Tuning a minibinder against the UPF0102 protein AUJ75_00575

The target was the bacterial UPF0102 protein AUJ75_00575, or possibly one domain of it, and the binder was a 73-residue miniprotein.

Target sequence: MHNTGKGRFGEAVAVRFLKKRGYSILNKNYRCRFGEMDIIAREGATLCFIEVKFRYDTRYGLPEESITPKKIFRLYKIADYYLSYNGLADISCRFDVVSIMKNEKGLLDIKVIKEAF

Starting binder: MLITITFTVINKDTDEHFKITIKDKKDDDDDDFEDEIYLKAVDAALDVLDEKGWGKETTDGSFRIEFDIEEEE

Predicted structure:
Amino acid sequence: MHNTGKGRFGEAVAVRFLKKRGYSILNKNYRCRFGEMDIIAREGATLCFIEVKFRYDTRYGLPEESITPKKIFRLYKIADYYLSYNGLADISCRFDVVSIMKNEKGLLDIKVIKEAF
Amino acid sequence: MLITITFTVINKDTDEHFKITIKDKKDDDDDDFEDEIYLKAVDAALDVLDEKGWGKETTDGSFRIEFDIEEEE
Repeated sequence: MHNTGKGRFGEAVAVRFLKKRGYSILNKNYRCRFGEMDIIAREGATLCFIEVKFRYDTRYGLPEESITPKKIFRLYKIADYYLSYNGLADISCRFDVVSIMKNEKGLLDIKVIKEAF
Repeated sequence: MLITITFTVINKDTDEHFKITIKDKKDDDDDDFEDEIYLKAVDAALDVLDEKGWGKETTDGSFRIEFDIEEEE
């Protein structure tokens, strides 16, 4: 999907939230030949690959999108590339989602979904 | 200009609510003002969650923050 100035806001919210939840942020907007991972962080001994979903309250027209199976496969490839590049083997890994919804009236709803896929 | 930010932090497990009010000063020419205010509210809400011990792991693993922002003239 698109990544506008609202993507930067969503990432900023997500990073703040994750840090308070005990995550240590390792990378933001990690890119490799397979694509981009929004946040890579560590929670204890677990390496977490984190997708940020930021949504405005939808109206008539555009539905909210779940992470498609094709996107999930790509995220697995990015995670695999990251592990190989950094020489990490036999490490506990997890995929998390930070879901953020903001409406025009100022409501902000934040959820962390651990092991989302 | 002074603004009042009121937001509610909700523990989804207990349905407890905690309302926070903060005041801030708005620059007249700040195009990013709403995002900056929401980030300050997020920071304050996260401090409340930490203080209350809310958002620790439950089997469901989630919680909610609701924000209302009002301008004072």

The target's site had two parts: a helical face running from Phe9 to Arg21, and a stretch of strand and loop from Lys102 to Glu115. The binder met them mainly with its helix and third strand. All structures here were computed, and the binding outcomes were judged from them, with nothing measured.

Each variant was compared with the parent sequence, meaning the best design up to that point. Mutated residues always belong to the binder, and the partners they touch belong to the target.

The first variant was G61L, in the third strand, where glycine only grazed Arg21 and Val112. The modelled interface was plausibly more stable, and this became the parent sequence. Leu61 packed against Phe17 and made a backbone hydrogen bond with Val112, while the binder's Arg64 gained a salt bridge to Asp109. Leucine favors strands more than glycine does, so it probably steadied the pairing while adding nonpolar contact.

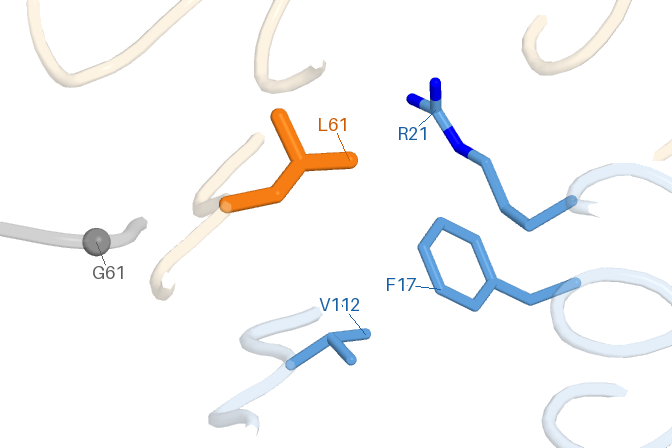
G61L near target Phe17, Arg21 and Val112, with the old side chain gray, the new one orange and target residues blue. Here and below, any dashes link polar atoms that lie close in one sampled model; the text counts only contacts that most of the models share.

Next came D47W with I65T. Asp47, in the helix, formed a salt bridge with Lys20, and Ile65 paired its backbone with Leu108. Predicted affinity went down. Trp47 found no lasting partner, and Thr65 bonded to the backbone of Gly106 instead. Losing either the charge pair or the strand pairing could have been responsible.

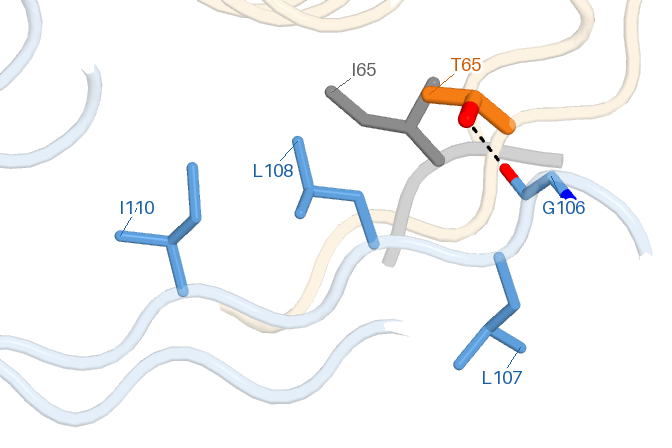
I65T beside target Gly106, Leu107, Leu108 and Ile110.

D35L and R64W replaced two charged residues. Asp35 touched Phe9 and paired with Lys102; Arg64 lay against Leu107 and paired with Asp109. Put simply, this binder was expected to stick less tightly. Leu35 still reached Phe9, but Trp64 only brushed Lys105, and the binder shifted position. The added nonpolar surface apparently did not make up for the lost salt bridges.

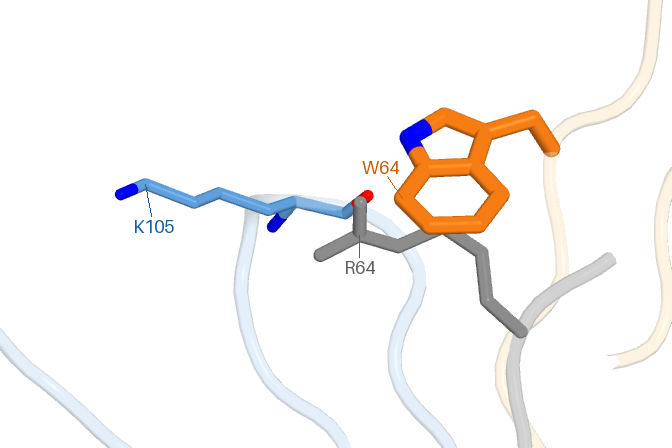
R64W near target Lys105, with the old binder laid onto the new pose.

D13I and T59K were both loop mutations. Asp13 had no consistent contact, and Thr59 made a backbone hydrogen bond with Lys114. The interface was predicted to be far more stable, and both were carried forward. Lys59 kept that bond and also packed against Lys114, Ile13 stayed off the target, and the binder's Glu34 gained a salt bridge to Lys102. These modest changes do not fully explain so large a gain, and neither mutation was tried alone.

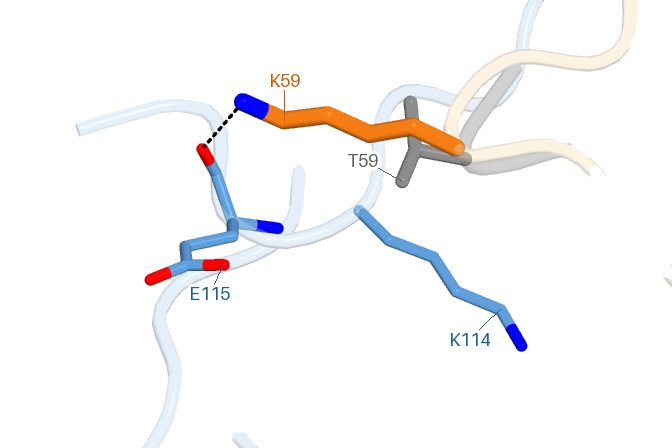
T59K beside target Lys114 and Glu115.

I3A shortened a side chain in the first strand that had no steady contact with the target. Computed affinity fell sharply. Ala3 made no contact either, but the binder's Glu34 lost Lys102 and its Val42 lost Val13. Ile3 may have supported the binder's own core, holding the helix in position.

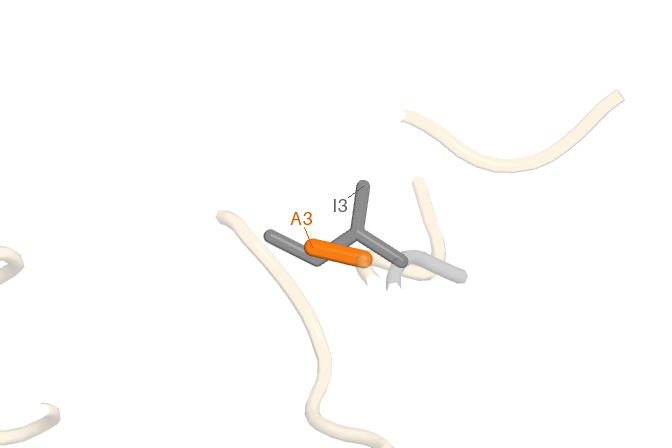
I3A, with the old binder laid onto the new pose and no target residue close enough to draw.

I65L swapped isomers at a position that both packed against Leu108 and paired with its backbone. The binder was predicted to hold on about as before, and the parent sequence stayed. Leu65 kept the hydrogen bond but lost the packing, which seemed dispensable in this background.

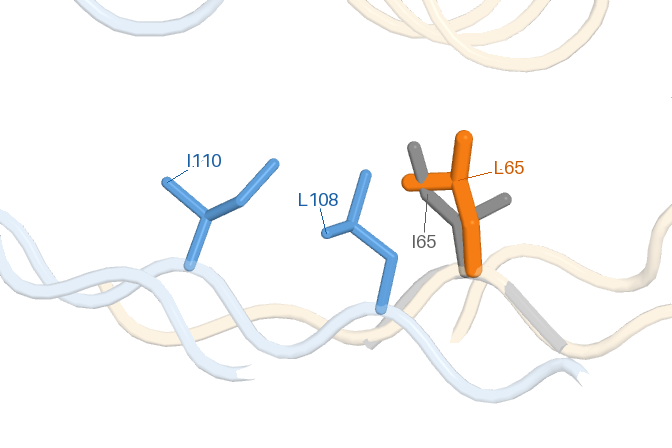
I65L beside target Leu108 and Ile110.

E57P and E73Q altered a loop residue and the chain's last residue, neither in regular contact with the target. The modelled interface was much less stable. Pro57 barely reached Arg21, Gln73 touched nothing consistently, and the binder's Trp54 lost a backbone hydrogen bond to Arg21. Proline may have constrained the loop badly, though the direct contacts explain little.

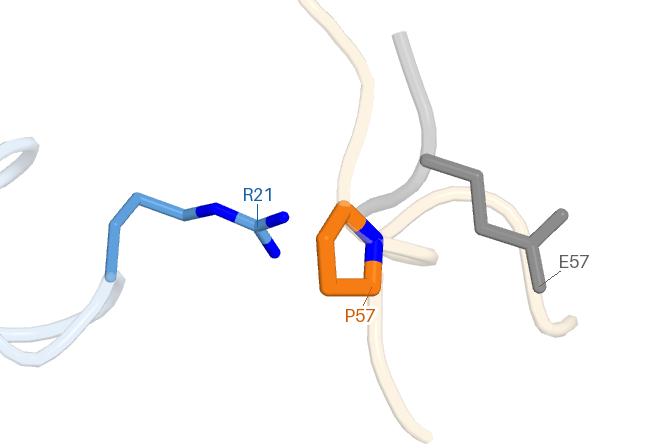
E57P near target Arg21.

F33L was then combined with I65L. Phe33, in the helix, had no stable target contact, while Ile65 sat against Leu108. Predicted affinity dropped. Leu33 stayed off the target and Leu65 kept both contacts with Leu108, but the binder's Phe67 lost its backbone pairing with Gly106. Since I65L alone had been neutral on this parent, F33L or the combination was the likelier cause, perhaps through altered internal packing.

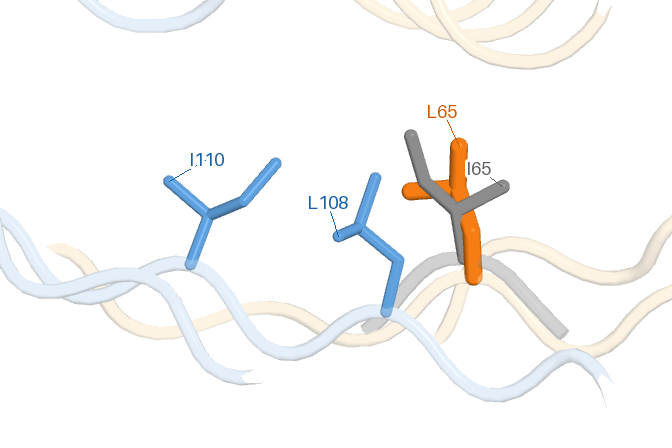
I65L, in the variant with F33L, beside target Leu108 and Ile110.

Y38L changed a helix residue that packed against Phe9, Lys102 and Gly106 and hydrogen-bonded to the Gly106 backbone. This binder was expected to stick far less tightly. Leu38 kept Phe9 and Lys102 but lost Gly106 altogether. Tyrosine's reach and hydroxyl probably let it bridge both parts of the site in a way leucine could not.

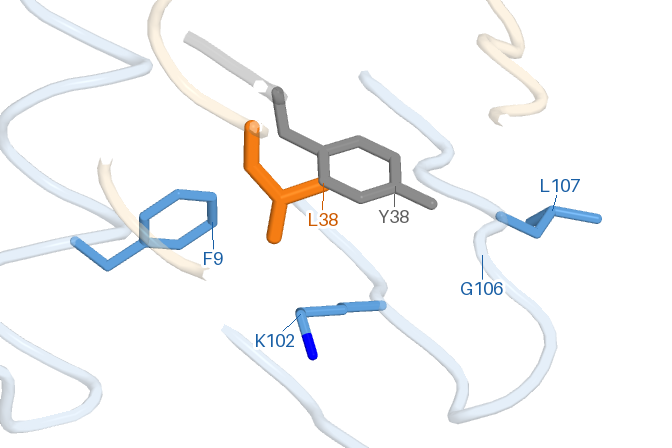
Y38L among target Phe9, Lys102, Gly106 and Leu107.

D35I and R64N revisited Asp35, which rested on Phe9, and Arg64, which touched Leu107 and paired with Asp109. The computed interface was much less stable. Ile35 hardly met Phe9, and Asn64 packed and hydrogen-bonded with Leu107 but no longer reached Asp109. As with D35L and R64W, removing these charges looked costly, though the two effects could not be separated.

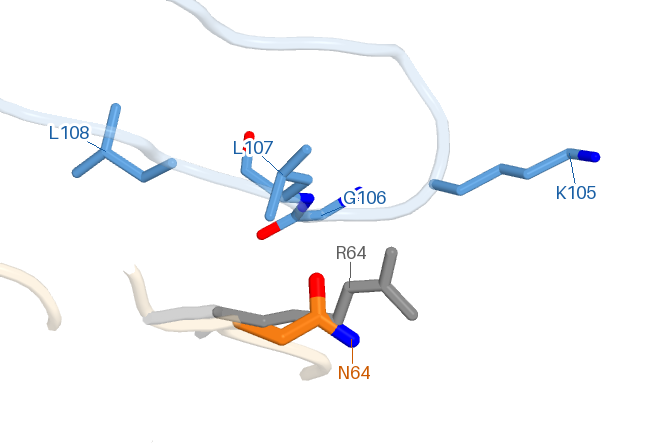
R64N beside target Lys105, Gly106, Leu107 and Leu108, with the old binder laid onto the new pose.

G55L and D60I came next. Gly55, in a loop, skimmed Arg21, and Asp60, in the third strand, lay against Ile113. Predicted affinity rose, and this became the parent sequence. Leu55 packed on Lys20, Ile60 covered both Lys111 and Ile113, and the binder's Val42 gained Arg16 and Phe17. The carbon chains of lysine and arginine offer nonpolar surface, which these branched side chains plausibly exploited.

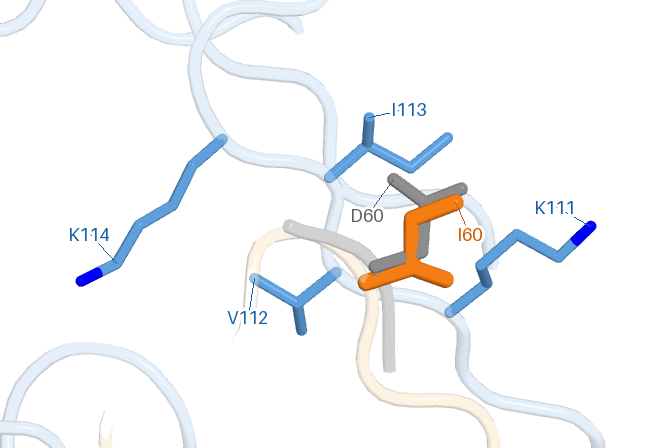
D60I beside target Lys111, Val112, Ile113 and Lys114.

L61D put an acid where leucine now packed against Arg21 and paired its backbone with Val112. The model had this binder sticking much less tightly. Asp61 kept the backbone bond and even formed a salt bridge with Arg21. That probably failed to repay the cost of pulling a charge out of water near Phe17.

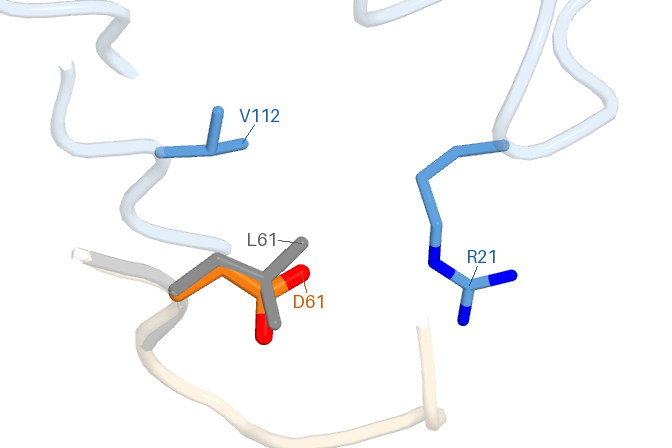
L61D beside target Arg21 and Val112.

E34S and L49M both lay in the helix, where Glu34 paired with Lys102 and Leu49 just reached Phe17. The predicted interface was about as stable as before, so neither was kept. Ser34 scarcely touched Lys102, Met49 packed on Phe17, and the binder's Asp35 took over the salt bridge. The neighboring acid may have covered for the loss.

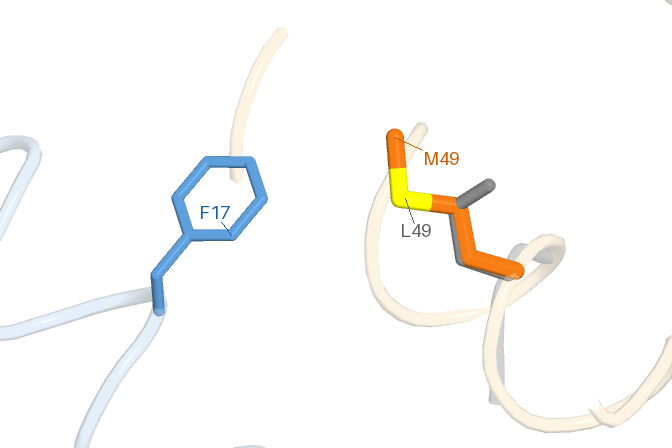
L49M beside target Phe17.

D43E and D50E lengthened two helix acids, Asp43 paired with Arg16 and Asp50 resting on Lys20. Computed affinity was essentially flat, leaving the parent sequence in place. Each glutamate both packed against and formed a salt bridge with its partner. These flexible target side chains apparently accepted either length.

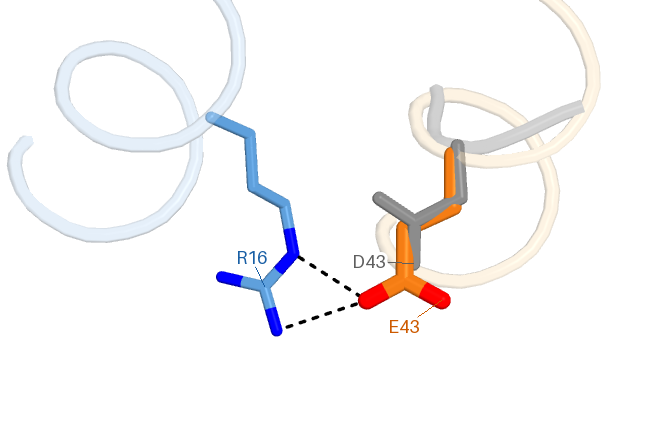
D43E beside target Arg16.

I65L was tried again on the newer parent, where Ile65 packed against Ile110 and paired its backbone with Leu108. This time the binder was expected to stick less tightly. Leu65 kept the backbone bond but packed on Leu108 instead, and the binder's Tyr38 lost its hold on Gly106. Tolerance for leucine seemed to depend on the surrounding sequence.

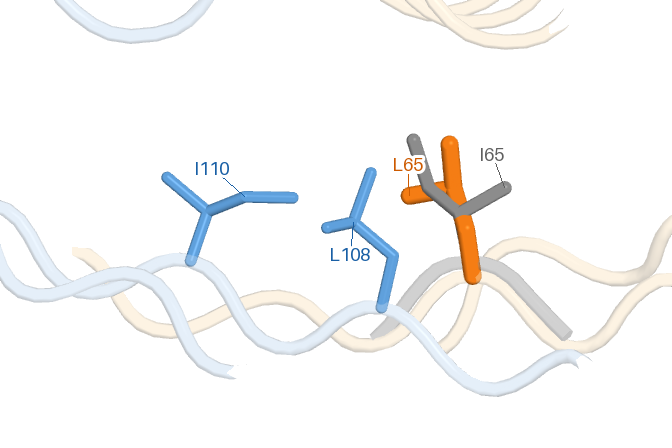
I65L on the newer parent, beside target Leu108 and Ile110.

L39Q was paired with R64H. Leu39 nestled among Phe9, Ala12, Val13 and Arg16, while Arg64 touched Leu107 and paired with Asp109. The modelled interface was far less stable. Gln39 kept only Arg16, now with a hydrogen bond, and His64 kept its packing without the salt bridge. A polar amide likely suited the greasy patch poorly, but either mutation could have contributed.

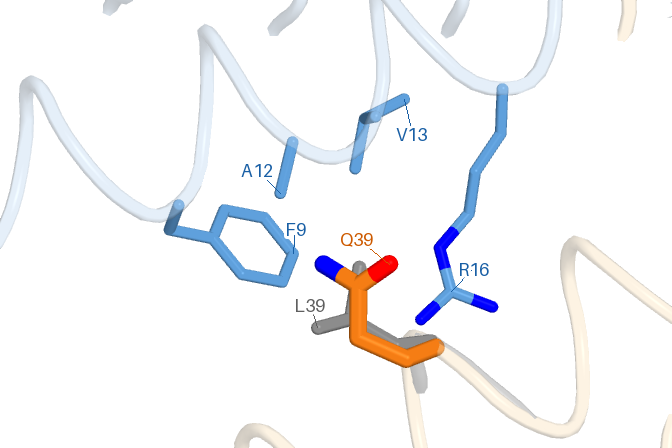
L39Q near target Phe9, Ala12, Val13 and Arg16.

I60T and L61E changed adjacent strand residues: Ile60 covered Lys111 and Ile113, and Leu61 packed on Arg21 and paired with Val112. Predicted affinity fell steeply. Thr60 lost Ile113, while Glu61 kept leucine's contacts and added a salt bridge to Arg21. Together with L61D, this suggested that position 61 disfavored acids, although I60T may have shared the blame.

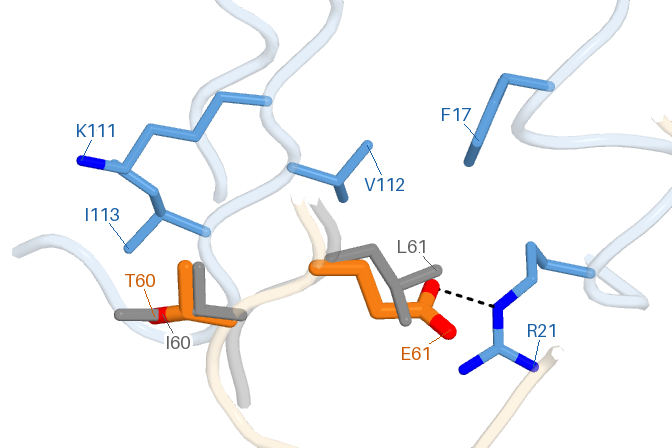
L61E and I60T beside target Phe17, Arg21, Lys111, Val112 and Ile113.

The best design overall carried D13I, G55L, T59K, D60I and G61L. It was predicted to bind far better than the starting binder, with a confidently modelled interface.

Final binder: MLITITFTVINKITDEHFKITIKDKKDDDDDDFEDEIYLKAVDAALDVLDEKGWLKETKILSFRIEFDIEEEE

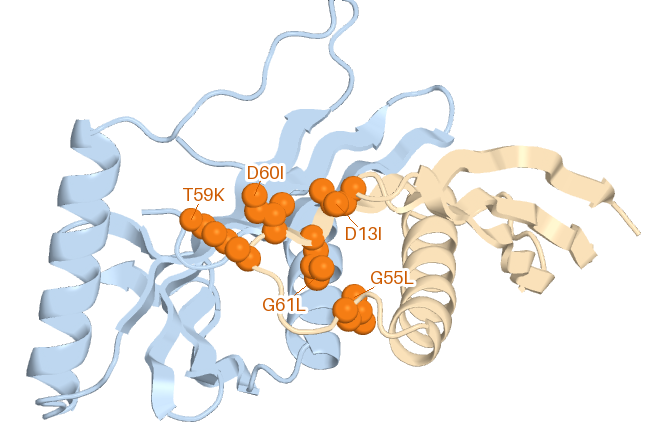
The final complex, with the target pale blue, the binder pale orange and side chains that differ from the start as orange spheres.

The predictions favored a binder that gripped both parts of the site. On its helix, that meant nonpolar Leu39, Val42 and Leu46 over the target's Phe9, Val13 and Phe17 face, tyrosine at 38 reaching Gly106, and acids facing Arg16, Lys20 and Lys102. Along its third strand and the preceding loop, it meant backbone pairing with the target's Gly106, Leu108, Ile110, Val112 and Lys114, nonpolar side chains at 55, 60, 61, 63 and 65, and arginine at 64 opposite Asp109. The support for several of these, including Arg64, came only from paired mutations or modelled contacts.

The predictions argued against acids at 61 even when they formed salt bridges, against leucine in place of Tyr38, and against trimming Ile3, although it lay outside the interface. Less certainly, they disfavored a polar residue at 39 and proline at 57.